The target is the small ribosomal subunit protein bS20 from a Gemmatimonadota bacterium, and the binder is a 65-residue minibinder.

Target sequence: MPQIKSAKKRQRQTESRTLRNKEHRSQLRSAIKKVRGAATKDEATAALKQAEVLIDRAAGKNLIHRNAANRQKSRLHKAVTNKA

Starting design: DRRLRRRYRRRFRRAARGREELVDQALDAGDIGDDEGWDEVLAEARDNPRLVRLIRAYRRRIRAA

The predicted pose of the binder on its target:
Amino acid sequence: MPQIKSAKKRQRQTESRTLRNKEHRSQLRSAIKKVRGAATKDEATAALKQAEVLIDRAAGKNLIHRNAANRQKSRLHKAVTNKA
Amino acid sequence: DRRLRRRYRRRFRRAARGREELVDQALDAGDIGDDEGWDEVLAEARDNPRLVRLIRAYRRRIRAA
């Protein structure tokens, strides 16, 4: 009895966490796209600040490894620097 | 899935011939389902058909999950 109830609770929590993680990944993907697609360096710099917040949050939630977060931030900084 | 990611990391590294930044970039795009990130690494890797095929296969596996 308790074992069955515990398994059901774990399933619901896993499904809820999966949905929240998907939403967070989508937000992160959009923020990165905004940096890459910015028309000007000023626009890209503003978008970069938001993208960095979301990247750090993802690492804190263990959605991505800290090393992957650092690589993503480095790539985005280079993209901003390279804009005319 | 960590096992899928680890398997493709080895495959990418074998095909990349020391271009580890491309390996990392392909895996990082997969962590968040970043289609534009994959497009960038595919463009950078276009002179390496073996690596391109592997990245496209990984992209398909991630999309199916």
């Amino acid at each position: 009895m308790p074992q069955i109830k515990s398994a059901k609770k774990r399933q619901r929590q896993t499904e809820s966490r999966t949905l929240r993680n998907k939403e967070h990944r989508s937000q992160l993907r959009s923020a990165i796209k905004k940096v890459r697609g910015a028309a000007t360096k000023d626009e890209a710099t503003a978008a970069l600040k938001q993208a960095e917040v979301l990247i750090d949050r993802a690492a804190g939630k263990n959605l991505i490894h800290r090393n992957a977060a650092n690589r993503q931030k480095s790539r985005l900084h280079k993209a901003v620097t390279n804009k005319a | 899935d960590r096992r899928l990611r680890r398997r493709y990391r080895r495959r990418f590294r074998r095909a990349a011939r020391g271009r580890e930044e491309l390996v990392d970039q392909a895996l990082d795009a997969g962590d968040i389902g970043d289609d534009e990130g994959w497009d960038e690494v595919l463009a950078e890797a276009r002179d390496n058909p073996r690596l391109v095929r592997l990245i496209r296969a990984y992209r398909r596996r991630i999309r199916a999950a």

Everything said here about structure and binding comes from computation, not from measurement.

### Trial 1: I32->D/E36->D

The first variant puts aspartate at two binder positions, I32 near the end of helix 2 and E36 at the start of helix 3. It ranks far worse than the starting design, which stays the best design so far. I32 packs on the target's L28, and its backbone hydrogen-bonds to the target's R29; E36 packs on the target's K33 and forms a salt bridge with it. With both mutations, the model no longer settles on a trustworthy placement. A charged side chain probably suits the greasy contact with L28 poorly, though this pair alone cannot separate the two changes.

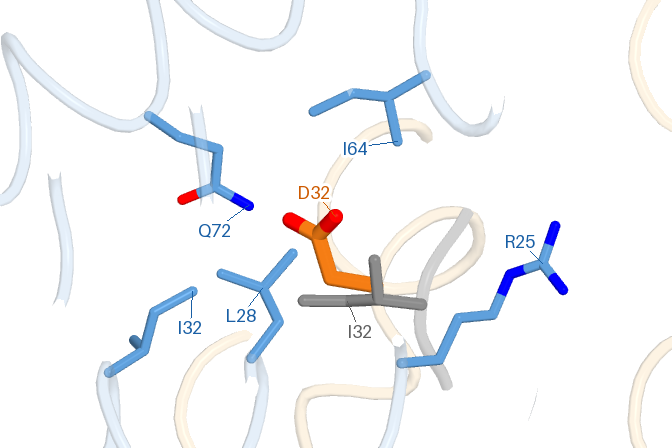
Close-up of I32->D, with the variant laid onto the earlier design's pose: old side chain gray, new one orange, and target residues R25, L28, I32, I64 and Q72 blue. Dashes in these pictures mark polar contacts in a single prediction; the description keeps to bonds found in a majority of the models.

### Trial 2: D24->A/E40->D

Here D24 in helix 2 becomes alanine and E40 in helix 3 becomes aspartate. Predicted affinity falls by a wide margin, and the starting design is kept. D24 packs on the target's R71, while E40 makes a salt bridge with the target's R36. The variant has no reliable predicted pose in which to look for either contact. Alanine offers less surface to lie against R71, and aspartate is a shorter acid than glutamate, so both contacts may weaken.

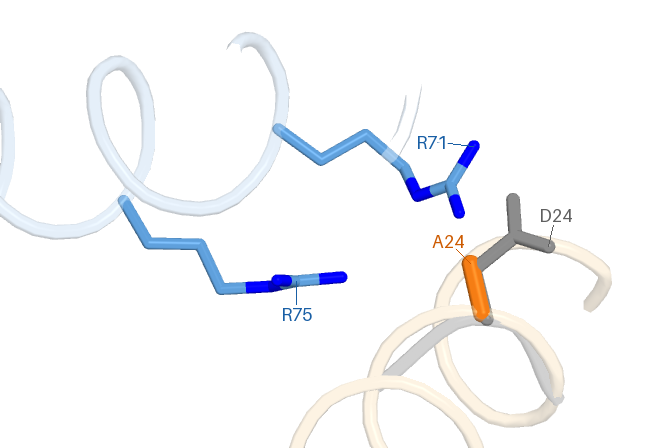
Close-up of D24->A, with the variant laid onto the earlier design's pose, near target residues R71 and R75.

### Trial 3: Q25->R/D34->N

This variant gives helix 2 an arginine at Q25 and changes D34, in the loop before helix 3, to asparagine. It scores far below the best design so far and is dropped. Q25 packs on the target's R75, and D34 forms a salt bridge with the target's R36. Both mutations move the charge the wrong way for these partners: one sets a positive residue beside an arginine, the other removes a negative one. That is a likely reason the predicted complex becomes uncertain.

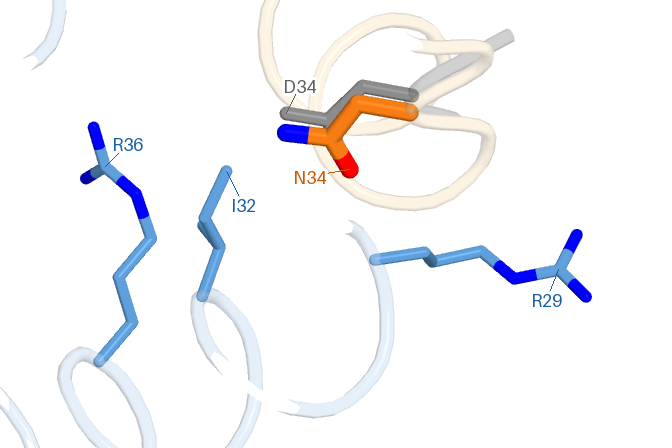
Close-up of D34->N near target residues R29, I32 and R36.

### Trial 4: D28->Q/I32->M

Two helix 2 residues change, D28 to glutamine and I32 to methionine. The predicted effect is strongly negative, and the starting design stays in place. D28 packs on the target's A68 and R75 and forms salt bridges with both R71 and R75; I32 packs on the target's L28. No dependable pose remains after the change. Glutamine is polar but uncharged, so it cannot replace the salt bridges. Methionine is still nonpolar, and its share in the result is unclear.

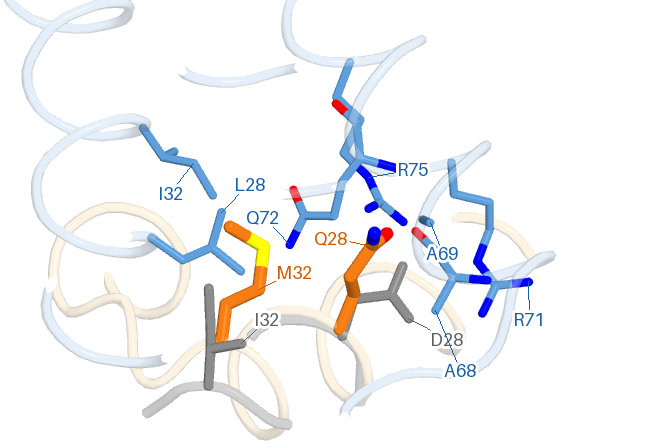
Close-up of D28->Q and I32->M, with the variant laid onto the earlier design's pose, near target residues L28, I32, A68, A69, R71, Q72 and R75.

### Trial 5: E21->R/E36->M

E21, early in helix 2, becomes arginine, and E36 becomes methionine. The variant ranks far worse, so the starting design carries on. E21 has only a glancing contact with the target's R75, whereas E36 both packs on K33 and pairs with its charge. The predicted arrangement is again too uncertain to read. Each mutation removes negative charge beside a positively charged target residue, which may explain the loss, but the two effects are not separated.

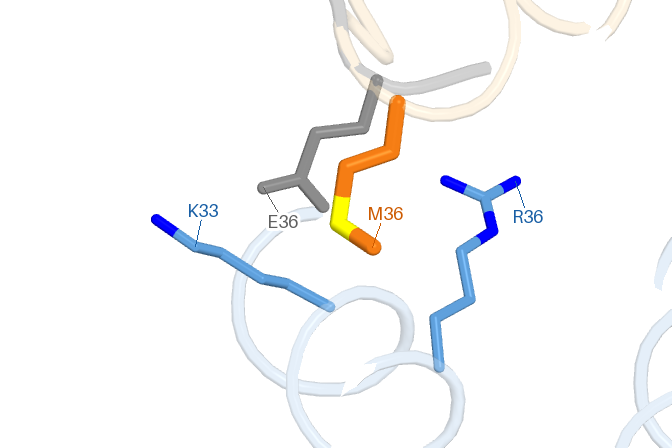
Close-up of E36->M, with the variant laid onto the earlier design's pose, near target residues K33 and R36.

### Trial 6: I32->V/E36->D

I32 becomes valine and E36 becomes aspartate. This variant scores above the starting design and becomes the best design so far. V32 still packs on the target's L28 and now also touches the target's I32 and Q72, though the backbone hydrogen bond to R29 is gone. D36 keeps its salt bridge with K33 and adds packing on R36. The neighboring D34 gains contacts with the target's I32 and R36. Since the first variant carried the same E36->D, the contrast between them points to residue 32: there, small and nonpolar is predicted to serve far better than charged.

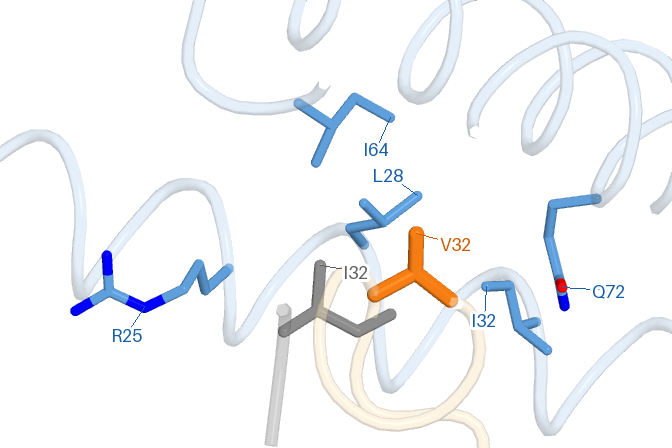
Close-up of I32->V near target residues R25, L28, I32, I64 and Q72.

### Trial 7: D24->N/D36->E/E40->L

Three positions change: D24 to asparagine, D36 back to glutamate, and E40 to leucine. The combination is predicted to boost binding, and it replaces the best design so far. N24 still packs on the target's R71. E36 keeps its packing on R36 but loses the salt bridge with K33, and L40 only grazes R36 where the glutamate had a salt bridge. On paper the contacts shrink, so they do not explain the gain, and no single mutation can claim it.

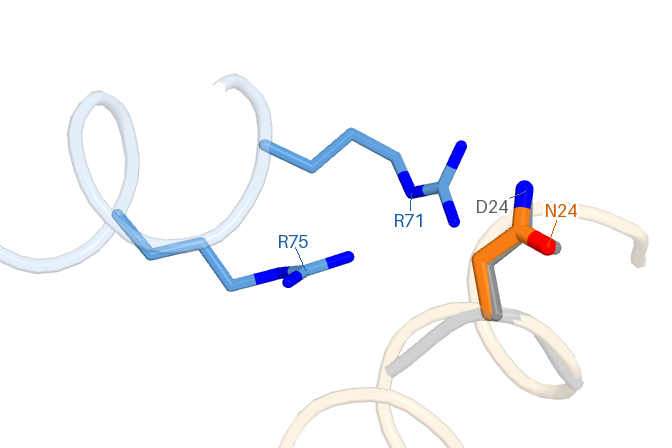
Close-up of D24->N near target residues R71 and R75.

### Trial 8: D31->Y/D34->T

D31, near the end of helix 2, becomes tyrosine, and D34 in the loop becomes threonine. Predicted affinity drops sharply, and the variant is set aside. In the best design so far, D31 packs on the target's I64. D34 does more: it packs on I32 and R36, forms a salt bridge with R36 and hydrogen-bonds to Q72. None of this can be traced with confidence in the variant. Threonine has no charge to offer R36, and tyrosine may be too bulky beside I64.

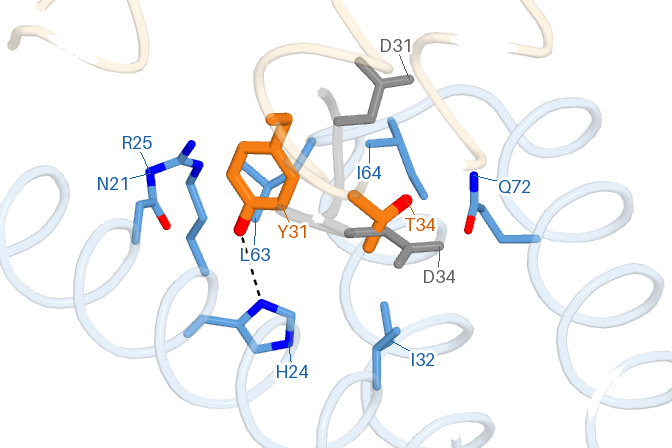
Close-up of D31->Y and D34->T near target residues N21, H24, R25, I32, L63, I64 and Q72.

### Trial 9: E36->L/G37->A

At the start of helix 3, E36 becomes leucine and G37 becomes alanine. The variant ranks far below the best design so far, which is unchanged. E36 packs on the target's R36, and G37 just brushes the same residue. Afterwards the model gives no placement worth trusting. Leucine is nonpolar and cannot complement an arginine's charge, a plausible cause, though G37->A may contribute.

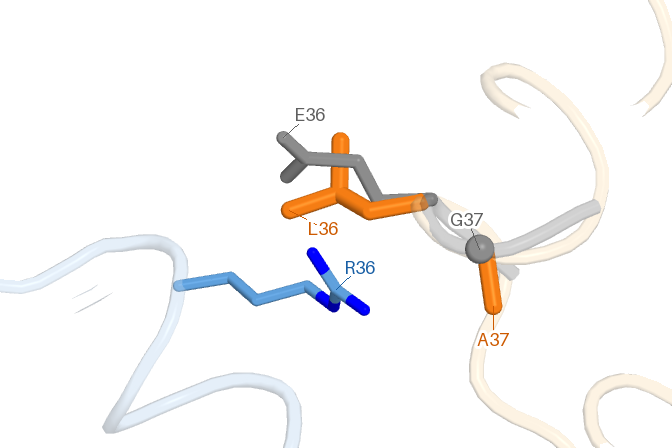
Close-up of E36->L and G37->A, with the variant laid onto the earlier design's pose, near target residue R36.

### Trial 10: Q25->S/E36->F

Q25 is shortened to serine, and E36 becomes phenylalanine. The predicted effect is heavily negative, and neither mutation is kept. Q25 packs on the target's R75 and E36 on its R36; the variant yields no firm pose to show what replaces them. Serine has less reach toward R75, and phenylalanine gives up the negative charge near R36. Either could matter.

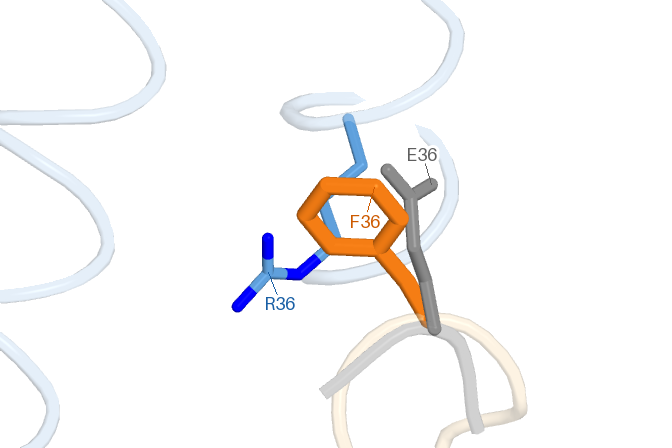
Close-up of E36->F, with the variant laid onto the earlier design's pose, near target residue R36.

### Trial 11: Q25->Y/D34->T

Now Q25 becomes tyrosine, and threonine again replaces D34. Binding is predicted to diminish greatly, and the best design so far holds. The contacts at stake are Q25 against the target's R75, and D34 with I32, R36 and Q72. The interface cannot be resolved with confidence. Losing the charge that faces R36 is the simplest explanation, while the part played by tyrosine stays open.

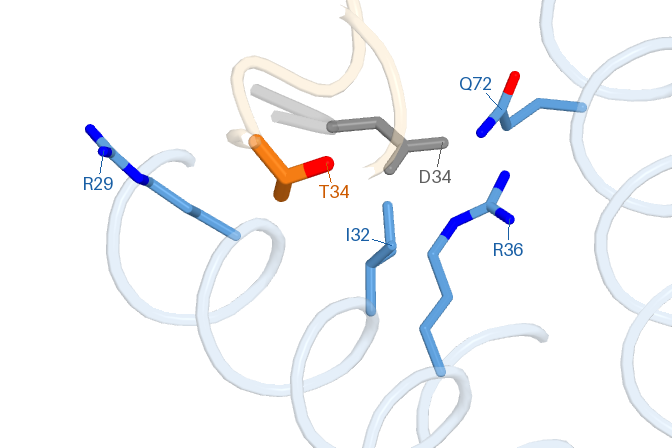
Close-up of D34->T, with the variant laid onto the earlier design's pose, near target residues R29, I32, R36 and Q72.

### Trial 12: D1->M/E21->D

The binder's first residue, D1, becomes methionine, and E21 becomes aspartate. This variant ranks better and becomes the best design so far. The direct changes are small: D1 had no lasting contact, M1 lightly touches the target's R25, and D21 stays at the edge of R75 as E21 did. Elsewhere, the unchanged D28 now packs on R71 as well. These contacts are too slight to account firmly for the gain, or to divide it between the mutations.

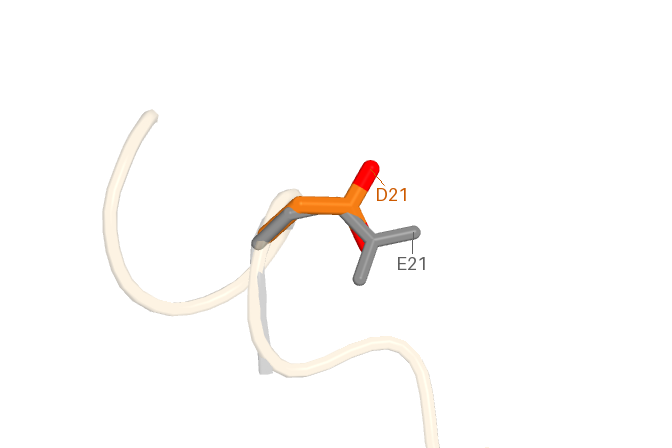
Close-up of E21->D, where no target residue is close enough to be drawn.

### Trial 13: R5->Q/D28->H

R5 in helix 1 becomes glutamine, and D28 becomes histidine. The variant scores far below the best design so far and goes no further. R5 sits near the target's R71, an unfavorable pairing of like charges, so removing it might look helpful. D28, however, packs on A68, R71 and R75 and forms salt bridges with both arginines. With the two mutations together, the predicted pose loses its certainty. Histidine cannot supply the negative charge, which probably outweighs any relief at R5.

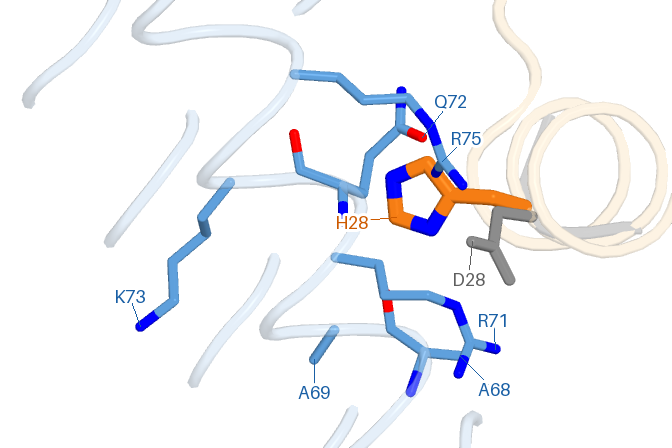
Close-up of D28->H, with the variant laid onto the earlier design's pose, near target residues A68, A69, R71, Q72, K73 and R75.

### Trial 14: R2->M/D34->S

R2, near the start of helix 1, becomes methionine, and D34 becomes serine. Predicted affinity falls far, and the best design so far remains. R2's side chain hydrogen-bonds to the backbone of the target's N62, and D34 holds its cluster of contacts with I32, R36 and Q72. Neither survives in a pose the model can vouch for. Methionine's side chain is poorly suited to hydrogen bonding, and serine is uncharged, so both sites plausibly lose something.

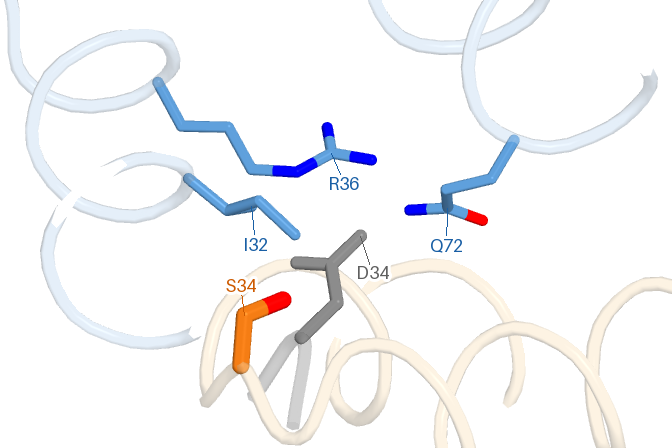
Close-up of D34->S, with the variant laid onto the earlier design's pose, near target residues I32, R36 and Q72.

### Trial 15: N24->E/D28->E

Two helix 2 residues, N24 and D28, both become glutamate. The variant ranks far worse and is not adopted, yet its contacts can be read. E24 gains a salt bridge with the target's R71. E28 keeps its salt bridges with R71 and R75 and its packing on A68 and R71, but no longer packs on R75. Elsewhere, the binder's R63 comes near the target's R29, like charge to like, while R5 moves away from R71. Glutamate's extra length may disturb the close fit at 28, but these contacts do not fully explain so large a drop.

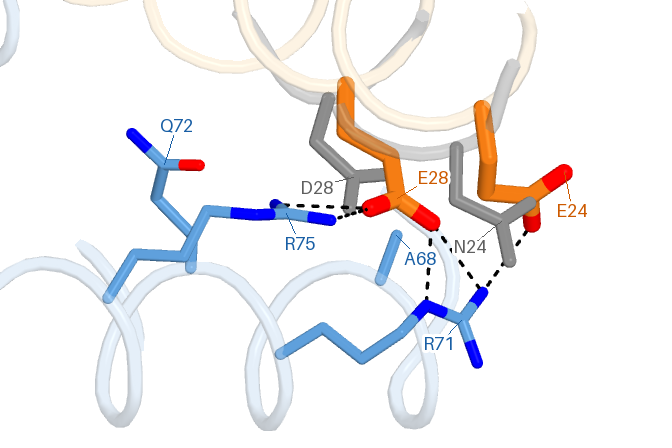
Close-up of N24->E and D28->E near target residues A68, R71, Q72 and R75.

### Trial 16: M1->Q/D28->E

M1 becomes glutamine, and D28 is again changed to glutamate. Binding is predicted to be much weaker, and the mutations are discarded. Q1 grazes the target's R25 just as M1 did. E28 keeps its packing on A68 and its salt bridge with R71, but loses the salt bridge with R75 and the packing on both arginines. N24 also loses its packing on R71. The charge is right but the side chain is longer, so size may be what suits this spot badly.

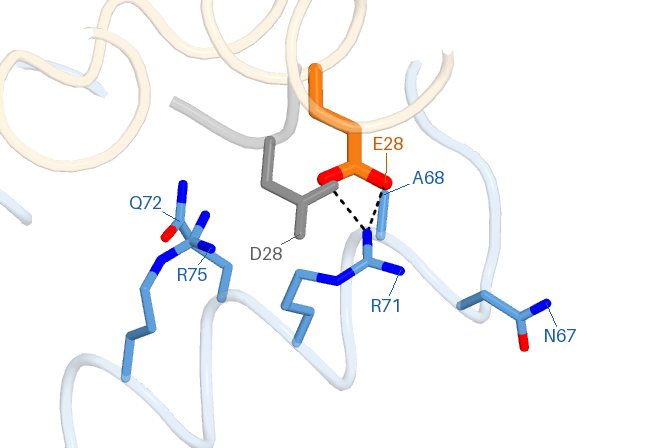
Close-up of D28->E near target residues N67, A68, R71, Q72 and R75.

### Trial 17: D31->Q/E36->Y

D31 becomes glutamine, and E36 becomes tyrosine. The variant falls far below the best design so far, which stays as it was. D31 packs on the target's I64, and E36 packs on R36; what the new residues do cannot be said, because the predicted pose is unreliable. Both mutations remove a negative charge from a binder facing a strongly positive target, which may be part of the answer.

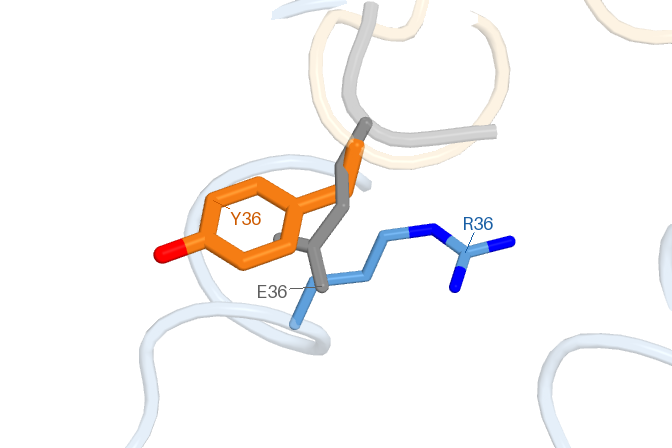
Close-up of E36->Y, with the variant laid onto the earlier design's pose, near target residue R36.

### Trial 18: M1->D/G33->D/E36->D

Three aspartates go in together, at M1, at G33 in the loop, and at E36. The predicted effect is strongly negative, and none is carried forward. M1 and G33 only skim the target's R25 and R29, while E36 packs on R36. More negative charge near arginines sounds favorable, yet the model finds no convincing pose. The contacts do not say why. Aspartate at 36 was accepted earlier in another combination, so it is not clearly the culprit.

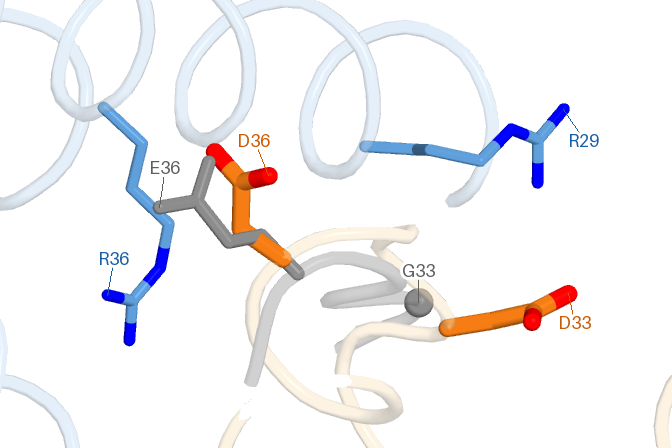
Close-up of G33->D and E36->D, with the variant laid onto the earlier design's pose, near target residues R29 and R36.

### Trial 19: N24->S/D28->L

N24 becomes serine, and D28 becomes leucine. The variant ranks far worse, and the best design so far is left standing. N24 packs on the target's R71, beside D28 with its packing on A68, R71 and R75 and its two salt bridges. The complex is no longer predicted with confidence. Leucine can offer bulk but no charge to the two arginines, the likeliest weakness here.

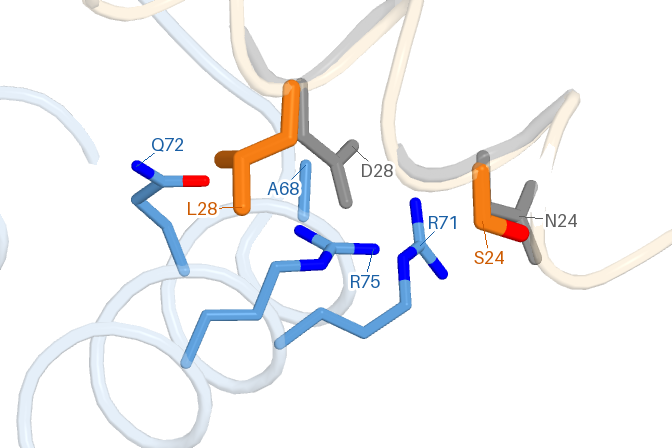
Close-up of N24->S and D28->L, with the variant laid onto the earlier design's pose, near target residues A68, R71, Q72 and R75.

### The final design

The overall best is the variant from trial 12. It carries D1->M, E21->D, D24->N, I32->V and E40->L relative to the starting design, and it ranks far better than that design, with a confidently predicted interface.

Final design: MRRLRRRYRRRFRRAARGREDLVNQALDAGDVGDDEGWDLVLAEARDNPRLVRLIRAYRRRIRAA

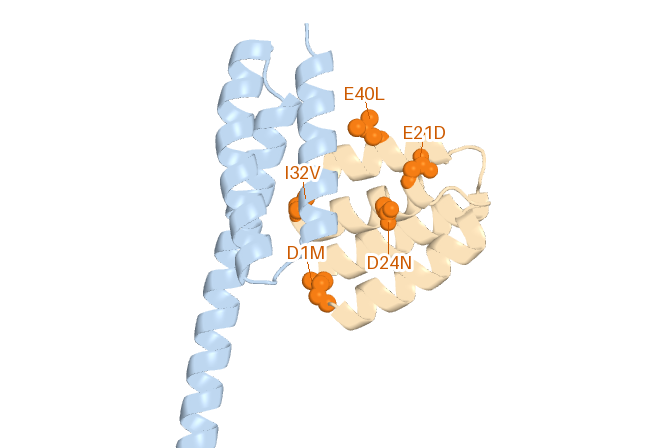
The whole final complex, target pale blue and binder pale orange, with the side chains that differ from the starting design as orange spheres.

### What this target wants from a binder

The site is rich in arginine, and the predictions favor meeting it with well-placed negative charge. D28 is the center, reaching A68, R71 and R75. Glutamine, histidine and leucine there all came with large predicted losses, and so did glutamate, twice, which suggests that short length matters as well as charge. D34 looks similar: asparagine, threonine and serine all failed to keep its link to R36. Each of these changes had a partner, so the evidence is consistent rather than isolated.

Position 32 wants a small nonpolar side chain against L28 and I32 of the target. Valine is favored, and aspartate is the clearest thing to avoid. Position 36 is best kept acidic, since methionine, leucine, phenylalanine and tyrosine all appeared in much weaker variants; glutamate is the safer choice, as aspartate had mixed results.

Around these, the predictions favor keeping asparagine at 24 and glutamine at 25 to pack on R71 and R75, aspartate at 31 beside I64, and arginine at 2 for the backbone of N62, though none of these was tested alone. Negative charge is not a cure-all: extra acids at 1, 24 or 33 came with large predicted losses in combination, and leucine was accepted in place of the acid at 40. What matters is an acid of the right size in the right place, with a small greasy contact beside it.